# Fitting a nanobody to a helical face of a HEPN domain protein

The site on this HEPN domain-containing protein from Selenomonas poses a problem of mixed chemistry. Its helices display leucine, valine and tyrosine among acidic and basic side chains, so a binder must cover nonpolar surface without stranding charges away from water.

Target sequence: MKQGSRFMNDKRKKLPEMETLRDIAERNLQAAENILRNYPNDDGMLNIVGYHLQQCIELALKHVLETHAVKYPRTHDIDDLLDLLPEACADDFTSVAQYARIISQLESRTRYIKGYRVKLETIKDVLVVAQLTMRRL

Starting nanobody (VHH): EVQLQESGGGLVQAGGSLRLSCAASGSISSSDSMGWYRQAPGKQREVVAVILSSGNTLYVDSVKGRFTISRDNAKNTVYLQMNSLKPEDTAVYYCNVIWRLLLGNGEWGKGTLVTVSS

A model of the two together, with the target as the first chain:
Amino acid sequence: MKQGSRFMNDKRKKLPEMETLRDIAERNLQAAENILRNYPNDDGMLNIVGYHLQQCIELALKHVLETHAVKYPRTHDIDDLLDLLPEACADDFTSVAQYARIISQLESRTRYIKGYRVKLETIKDVLVVAQLTMRRL
Amino acid sequence: EVQLQESGGGLVQAGGSLRLSCAASGSISSSDSMGWYRQAPGKQREVVAVILSSGNTLYVDSVKGRFTISRDNAKNTVYLQMNSLKPEDTAVYYCNVIWRLLLGNGEWGKGTLVTVSS
């Protein structure tokens, strides 16, 4: 009946666990993948995909640096983050190193350079790099 | 439409080698990224090696230095050379076009079984 509790609100939402940089990186990868799946032929969406892929890789590297107690500056430059990696894990990120300049440009150019459109071939390659990066974490 | 057929699997002792082949029928551009995947019993299918549109190759850590992915565009075939095989490499191996998998248009072949005995 009105066995309702006198409590004001028994249907509280569960508070999420605090997200790590790894979790936020994963959300960026998921966003990139979902956009590609839903808009595979929309060149305007490729810039947005590229931005999310850069964020994924940036945050994954920052997560690795934090795991090793390495401080890092506020930067979007992938090479700057790679330079801070302990020598013991540098070989784990050779694919990121191969694409570092391209990945960094996905953040800087897609947001600020009018008329810039990232090529689909670039997105295809960086998507694979992001997916493999996340599997190593 | 692309159809993919894996071959070259078999039973091999630890430390041995196998070369897998992935023959493609239909239109595959030389710029398509191709991947080898594997599924061990009771586990999810996982990526093993990728050859990107640029020709660059990427590997998961567990196979780095032991496996080599390559392609022969004239034969429309992708290869996986597996050296220094370990029992944990035992799985059914599959190839696929990465973009088709992402878009939900990819179908998996039957795969080729690799069994590595101690």

All structures and outcomes here come from computation, and no affinity has been measured. Numbering runs sequentially along each chain, without an antibody numbering scheme. Every change is in the nanobody, and each mutant is built from and compared with the best design so far, called the parent sequence.

## 1. p.Asn56Phe

Asn56, in CDR2, hydrogen-bonds to target Tyr99. Replacing it with phenylalanine brings a predicted affinity gain, and the mutant becomes the parent sequence. The ring lies against target Thr94, Ser95 and Gln98, and covering this stretch of helix probably repays the lost bond. In CDR3, Leu103 gains contact with target Leu36 while Trp99 loses it.

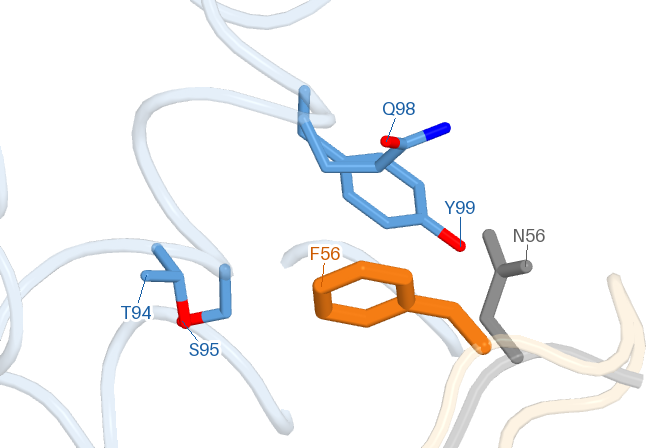
The p.Asn56Phe change beside target Thr94, Ser95, Gln98 and Tyr99, with the old side chain gray, the new one orange and target residues blue. Each close-up shows one of several predicted models, with close polar atoms joined by dashes; only those that persist from model to model count as bonds in the text.

## 2. p.Leu52His and p.Leu103Lys

Leu52 in CDR2 rests against target Tyr99 and Val128. Leu103 touches target Leu36 and Arg37, with a backbone hydrogen bond to the latter. With histidine and lysine in their places, predicted engagement is far worse, and the parent sequence stays. No reliable binding arrangement emerges. Both changes bring polar groups to nonpolar contacts, but their effects cannot be separated.

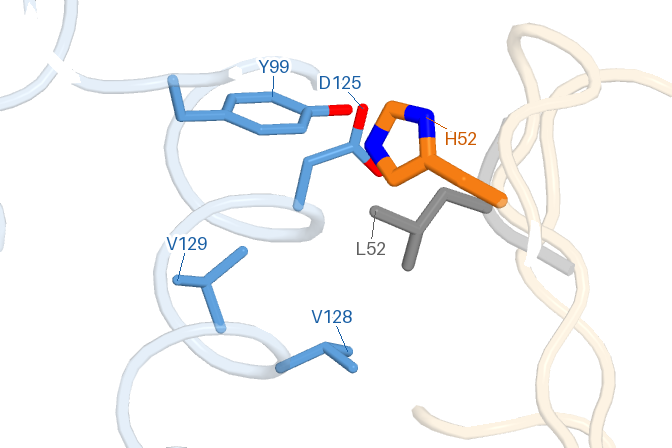
The p.Leu52His change, overlaid on the earlier pose, near target Tyr99, Asp125, Val128 and Val129.

## 3. p.Phe56His, p.Trp99Glu and p.Leu103Glu

Phe56 covers target Thr94, Ser95 and Gln98, Trp99 leans on target Lys124, and Leu103 meets target Leu36 and Arg37. In silico, the three changes should lower affinity sharply, so they are discarded. The binder's placement becomes uncertain. Losing so much hydrophobic surface at once is a plausible cause.

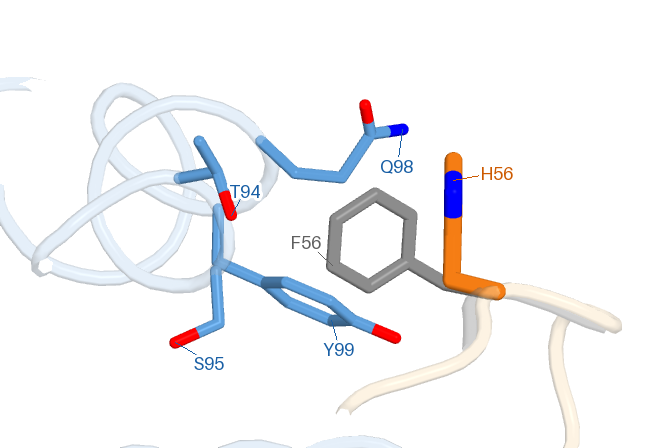
The p.Phe56His change, overlaid on the earlier pose, near target Thr94, Ser95, Gln98 and Tyr99.

## 4. p.Ser33Pro

Ser33, in CDR1, hydrogen-bonds to target Asp125. The proline mutant's predicted engagement intensifies, and it becomes the parent sequence. Pro33 fits against target Lys124 and Val128, and Trp99 now reaches target Leu36, Leu120 and Leu127, although Leu102 and Leu103 lose some contact. Proline's nonpolar ring probably suits the valine and may also stiffen the loop.

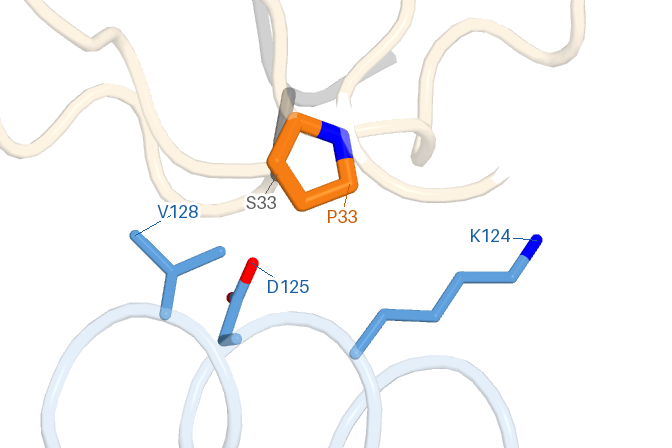
The p.Ser33Pro change near target Lys124, Asp125 and Val128.

## 5. p.Leu52Arg and p.Leu103Ile

Leu52 still contacts target Tyr99 and Val128, while Leu103 now only grazes target Leu36, Arg37 and Pro40. The pair signals a large predicted affinity loss and is dropped. The complex cannot be placed with confidence. A long, charged arginine beside the valine seems the likelier culprit, though neither change is tested alone.

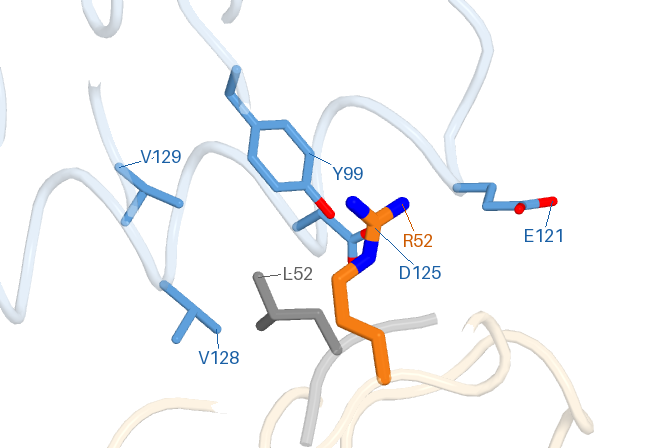
The p.Leu52Arg change, overlaid on the earlier pose, near target Tyr99, Glu121, Asp125 and Val128.

## 6. p.Ser31Glu

Ser31, in CDR1, lies against target Glu121. With glutamate in place, the target is predicted to be engaged about as well as before, and the parent sequence is retained. Glu31 makes no persistent target contact, perhaps escaping the like charge by turning toward water. Trp99 leaves the target leucines, while Leu103 regains target Leu36.

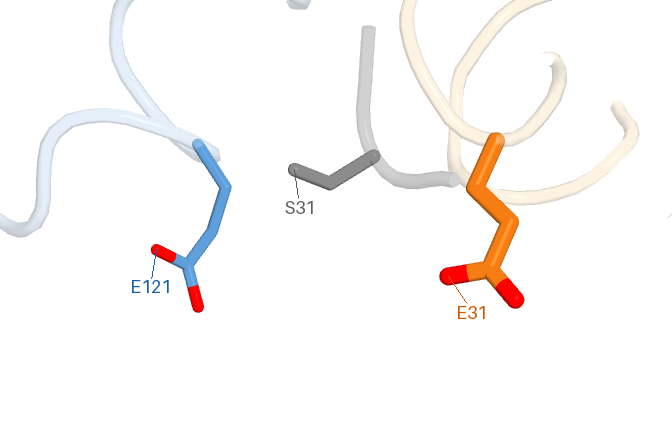
The p.Ser31Glu change near target Glu121.

## 7. p.Ser31Arg and p.Ile98Ser

Ser31 adjoins target Glu121, and Ile98 in CDR3 contacts target Val128. In silico, these changes should raise affinity, and both are carried forward. Arg31 forms a salt bridge with target Glu121. Ser98 only brushes target Val128, but Leu102 moves onto it and target Gln131, while Leu103 reaches target Glu33. Trp99 again leaves the leucines. The charge pair is an attractive explanation, but CDR3 repacking could also contribute.

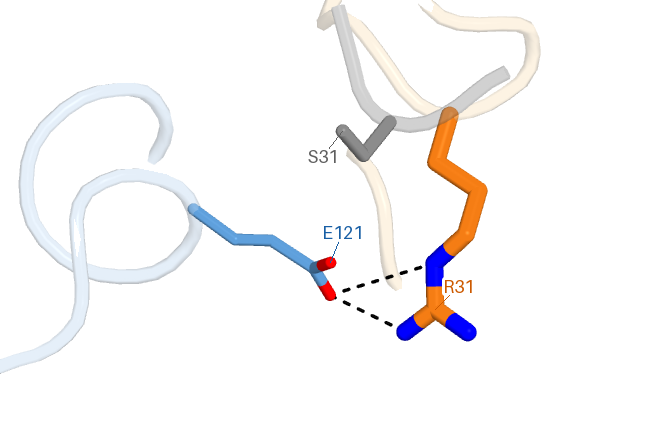
The p.Ser31Arg change near target Glu121.

## 8. p.Ser54Gly

Ser54, in CDR2, hydrogen-bonds to target Tyr99. The glycine mutant's predicted engagement fades, so serine stays. Gly54 has only a faint contact with target Asp125. Removing the hydroxyl probably costs a well-placed bond, and glycine may also loosen the loop.

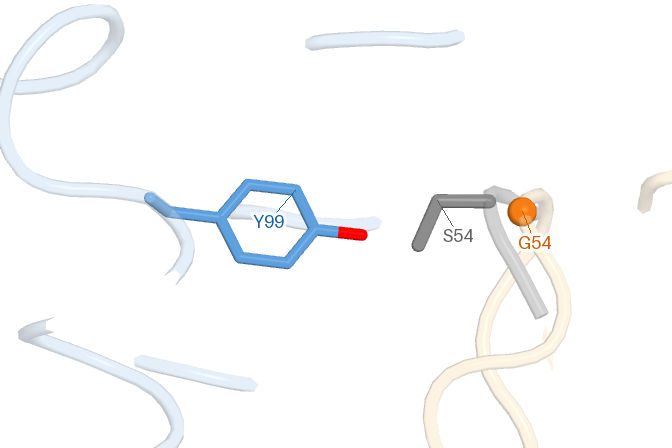
The p.Ser54Gly change near target Tyr99.

## 9. p.Leu102Lys and p.Leu103Phe

Leu102 covers target Leu127, Val128 and Gln131. Leu103 sits against target Glu33, Leu36 and Leu127, its backbone bonded to target Arg37. The prediction for the pair is a large affinity loss, and the parent sequence stands. No dependable pose is found. Lysine's charge may suit the nonpolar patch poorly, the ring may fit badly, or both.

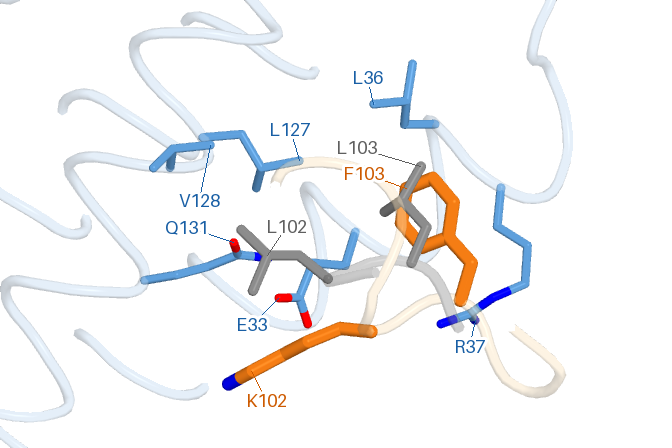
The p.Leu102Lys and p.Leu103Phe changes near target Glu33, Leu36, Arg37, Leu127, Val128 and Gln131.

## 10. p.Leu102Val, p.Asn105Asp and p.Gly106Ala

Leu102 lies on target Leu127, Val128 and Gln131, whereas Asn105 and Gly106, further along CDR3, make no lasting target contact. With all three changes in place, predicted engagement is better, and the mutant becomes the parent sequence. Val102 touches target Glu33, Leu127 and Gln131, and Ser98 settles against target Val128, while Leu58 leaves target Leu132. Asp105 and Ala106 still lack steady contacts. Valine may fit more neatly, or the other changes may shape the loop.

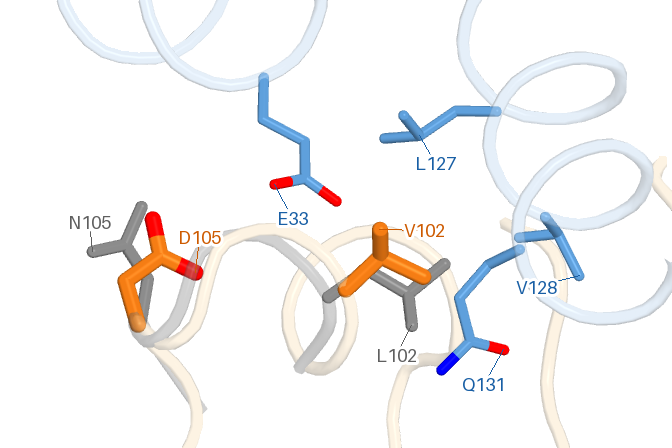
The p.Leu102Val and p.Asn105Asp changes, with target Glu33, Leu127, Val128 and Gln131.

## 11. p.Leu103Tyr

Leu103 spans target Glu33, Leu36 and Leu127 and keeps its backbone bond to target Arg37. In silico, tyrosine should lower affinity, so it is not adopted. Tyr103 lies against target Arg37 and Pro40 instead, and Val102 loses target Leu127 and Gln131. The ring seems to displace the loop, at a cost that added contacts from Val50 and Leu58 do not offset.

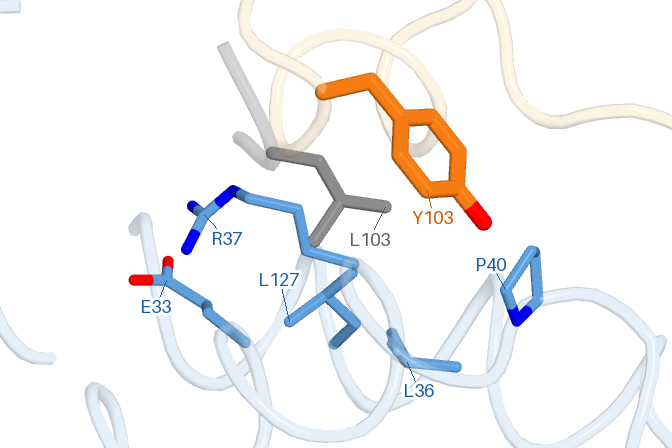
The p.Leu103Tyr change near target Glu33, Leu36, Arg37, Pro40 and Leu127.

## 12. p.Pro33Asp, p.Phe56Leu and p.Leu103Met

Pro33 contacts target Lys124 and Val128, Phe56 covers target Thr94, Ser95 and Gln98, and Leu103 occupies the patch around target Leu36. This mutant's predicted engagement falls steeply, and the parent sequence is kept. Its binding geometry is unresolved. Asp33 could be repelled by target Asp125, but the other changes may matter as much.

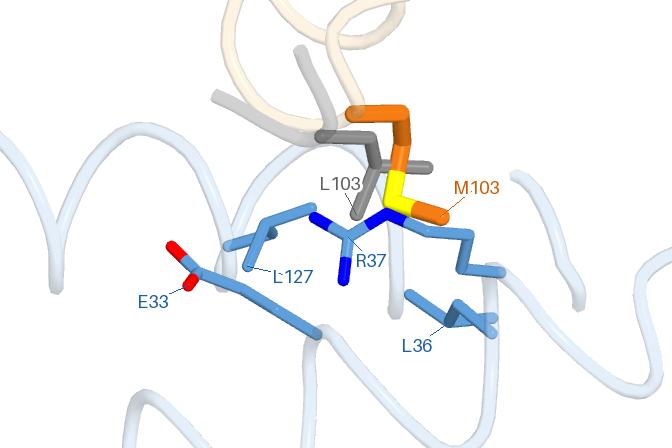
The p.Leu103Met change near target Glu33, Leu36, Arg37 and Leu127.

## 13. p.Trp99Glu

Trp99 rests on target Lys124. Glutamate, now introduced alone, gives a large predicted affinity loss and is set aside. Glu99 forms a salt bridge with target Arg135, but Ser98, Val102 and Leu103 all lose contacts, and framework Lys64 approaches the like charge of target Arg136. Tryptophan's bulk probably supports the arrangement of CDR3 in a way the salt bridge cannot replace.

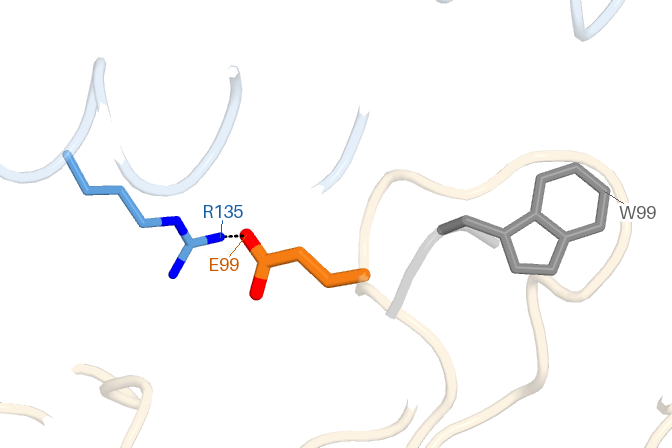
The p.Trp99Glu change near target Arg135, with the old binder overlaid on the new pose.

## 14. p.Val102Ile

Val102 touches target Glu33, Leu127 and Gln131. With isoleucine in place, predicted engagement is about the same, so valine remains. Ile102 keeps these contacts and adds target Val128. The position apparently accepts either branched hydrophobic side chain, with no clear reward for the extra carbon.

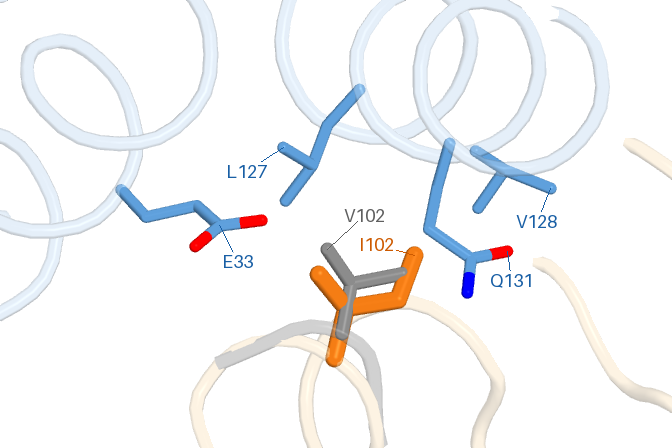
The p.Val102Ile change near target Glu33, Leu127, Val128 and Gln131.

## 15. p.Leu103Asp

Leu103 lies among target Glu33, Leu36 and Leu127, next to target Arg37. In silico, aspartate should lower affinity, and the parent sequence is unchanged. Asp103 only skims target Arg37, whose backbone-mediated bond to the binder passes to Val102. A short, charged side chain probably cannot cover the leucines, and target Glu33 may repel it.

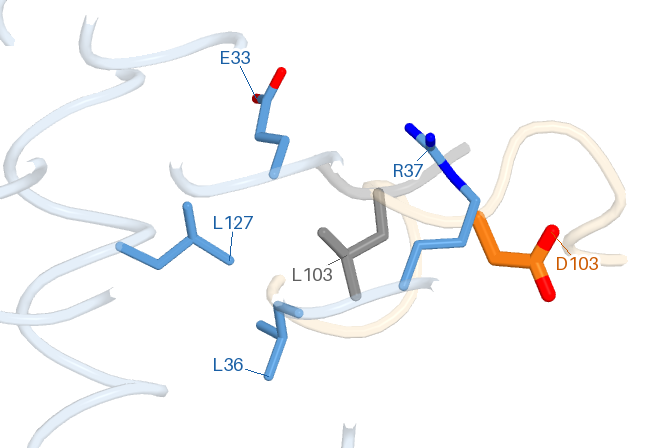
The p.Leu103Asp change near target Glu33, Leu36, Arg37 and Leu127.

## 16. p.Ser29Arg, p.Ser54Val and p.Leu103Glu

Ser29 in CDR1 grazes target Lys124, Ser54 bonds to target Tyr99, and Leu103 covers target Glu33, Leu36 and Leu127. The mutant's predicted engagement weakens greatly, and it is discarded. Arg29 remains marginal, Val54 cannot make the side-chain bond, and Glu103 just reaches target Arg37. Val102 also loses target Leu127 and Gln131. Disruption in CDR2 and CDR3 probably adds up.

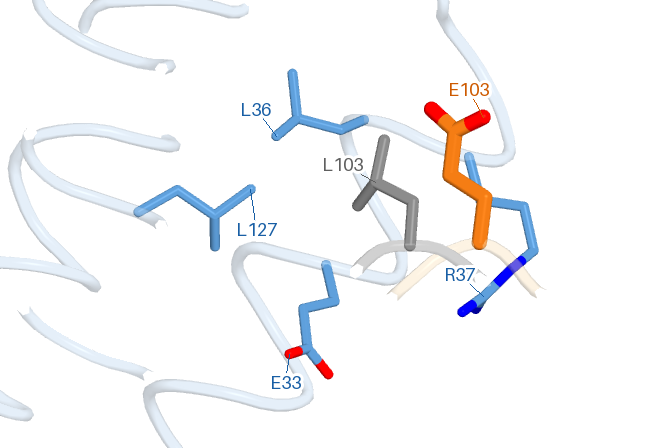
The p.Leu103Glu change near target Glu33, Leu36, Arg37 and Leu127.

## 17. p.Leu52Ser and p.Ser54Thr

Leu52 sits against target Tyr99 and Val128, while Ser54 bonds to the same tyrosine. The pair brings a predicted affinity loss and is not kept. Ser52 takes over the bond to target Tyr99, leaving Thr54 with only light contact. The Arg31 salt bridge disappears, and Pro33 and Phe56 lose some contact. The relocated bond probably cannot replace leucine's nonpolar bulk, though threonine may contribute to the loss.

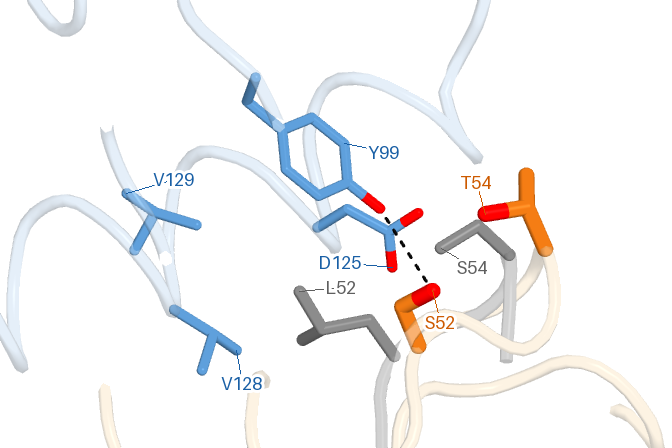
The p.Leu52Ser and p.Ser54Thr changes near target Tyr99, Asp125, Val128 and Val129.

## What the predictions favor at this site

The best design overall is mutant 10, which carries p.Ser31Arg, p.Ser33Pro, p.Asn56Phe, p.Ile98Ser, p.Leu102Val, p.Asn105Asp and p.Gly106Ala. Its interface is modelled with confidence, and its predicted binding is far better than the starting nanobody's.

Final sequence: EVQLQESGGGLVQAGGSLRLSCAASGSISSRDPMGWYRQAPGKQREVVAVILSSGFTLYVDSVKGRFTISRDNAKNTVYLQMNSLKPEDTAVYYCNVSWRLVLGDAEWGKGTLVTVSS

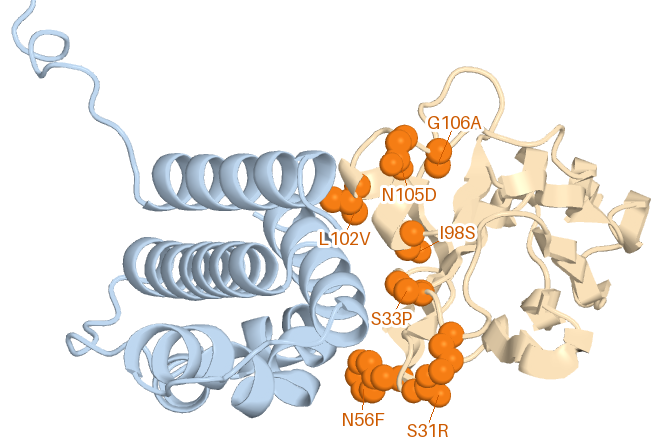
The final complex, with the target pale blue, the binder pale orange and side chains that differ from the start as orange spheres.

The predictions favor nonpolar side chains shaped to the helices. Pro33 and Leu52 cover target Val128, Phe56 covers target Thr94, Ser95 and Gln98, and Trp99 rests on target Lys124. Valine or isoleucine at binder position 102, with Leu103 beside it, serves the patch around target Leu36 and Leu127.

Polar partners complete the modelled interface. Ser54 bonds to target Tyr99, and Ser53 to target Glu121 and Asp125. Arg31, Asp32 and framework Asp61 pair with target Glu121, Lys124 and Arg136 respectively, although none of these salt bridges is tested in isolation.

The single changes argue against glycine at binder position 54, glutamate at 99, and tyrosine or aspartate at 103. Polar replacements for Leu52 also look unfavorable, though they appear only in combinations. Above all, the predictions disfavor trading well-fitted hydrophobic side chains for charged ones, even when a new salt bridge results.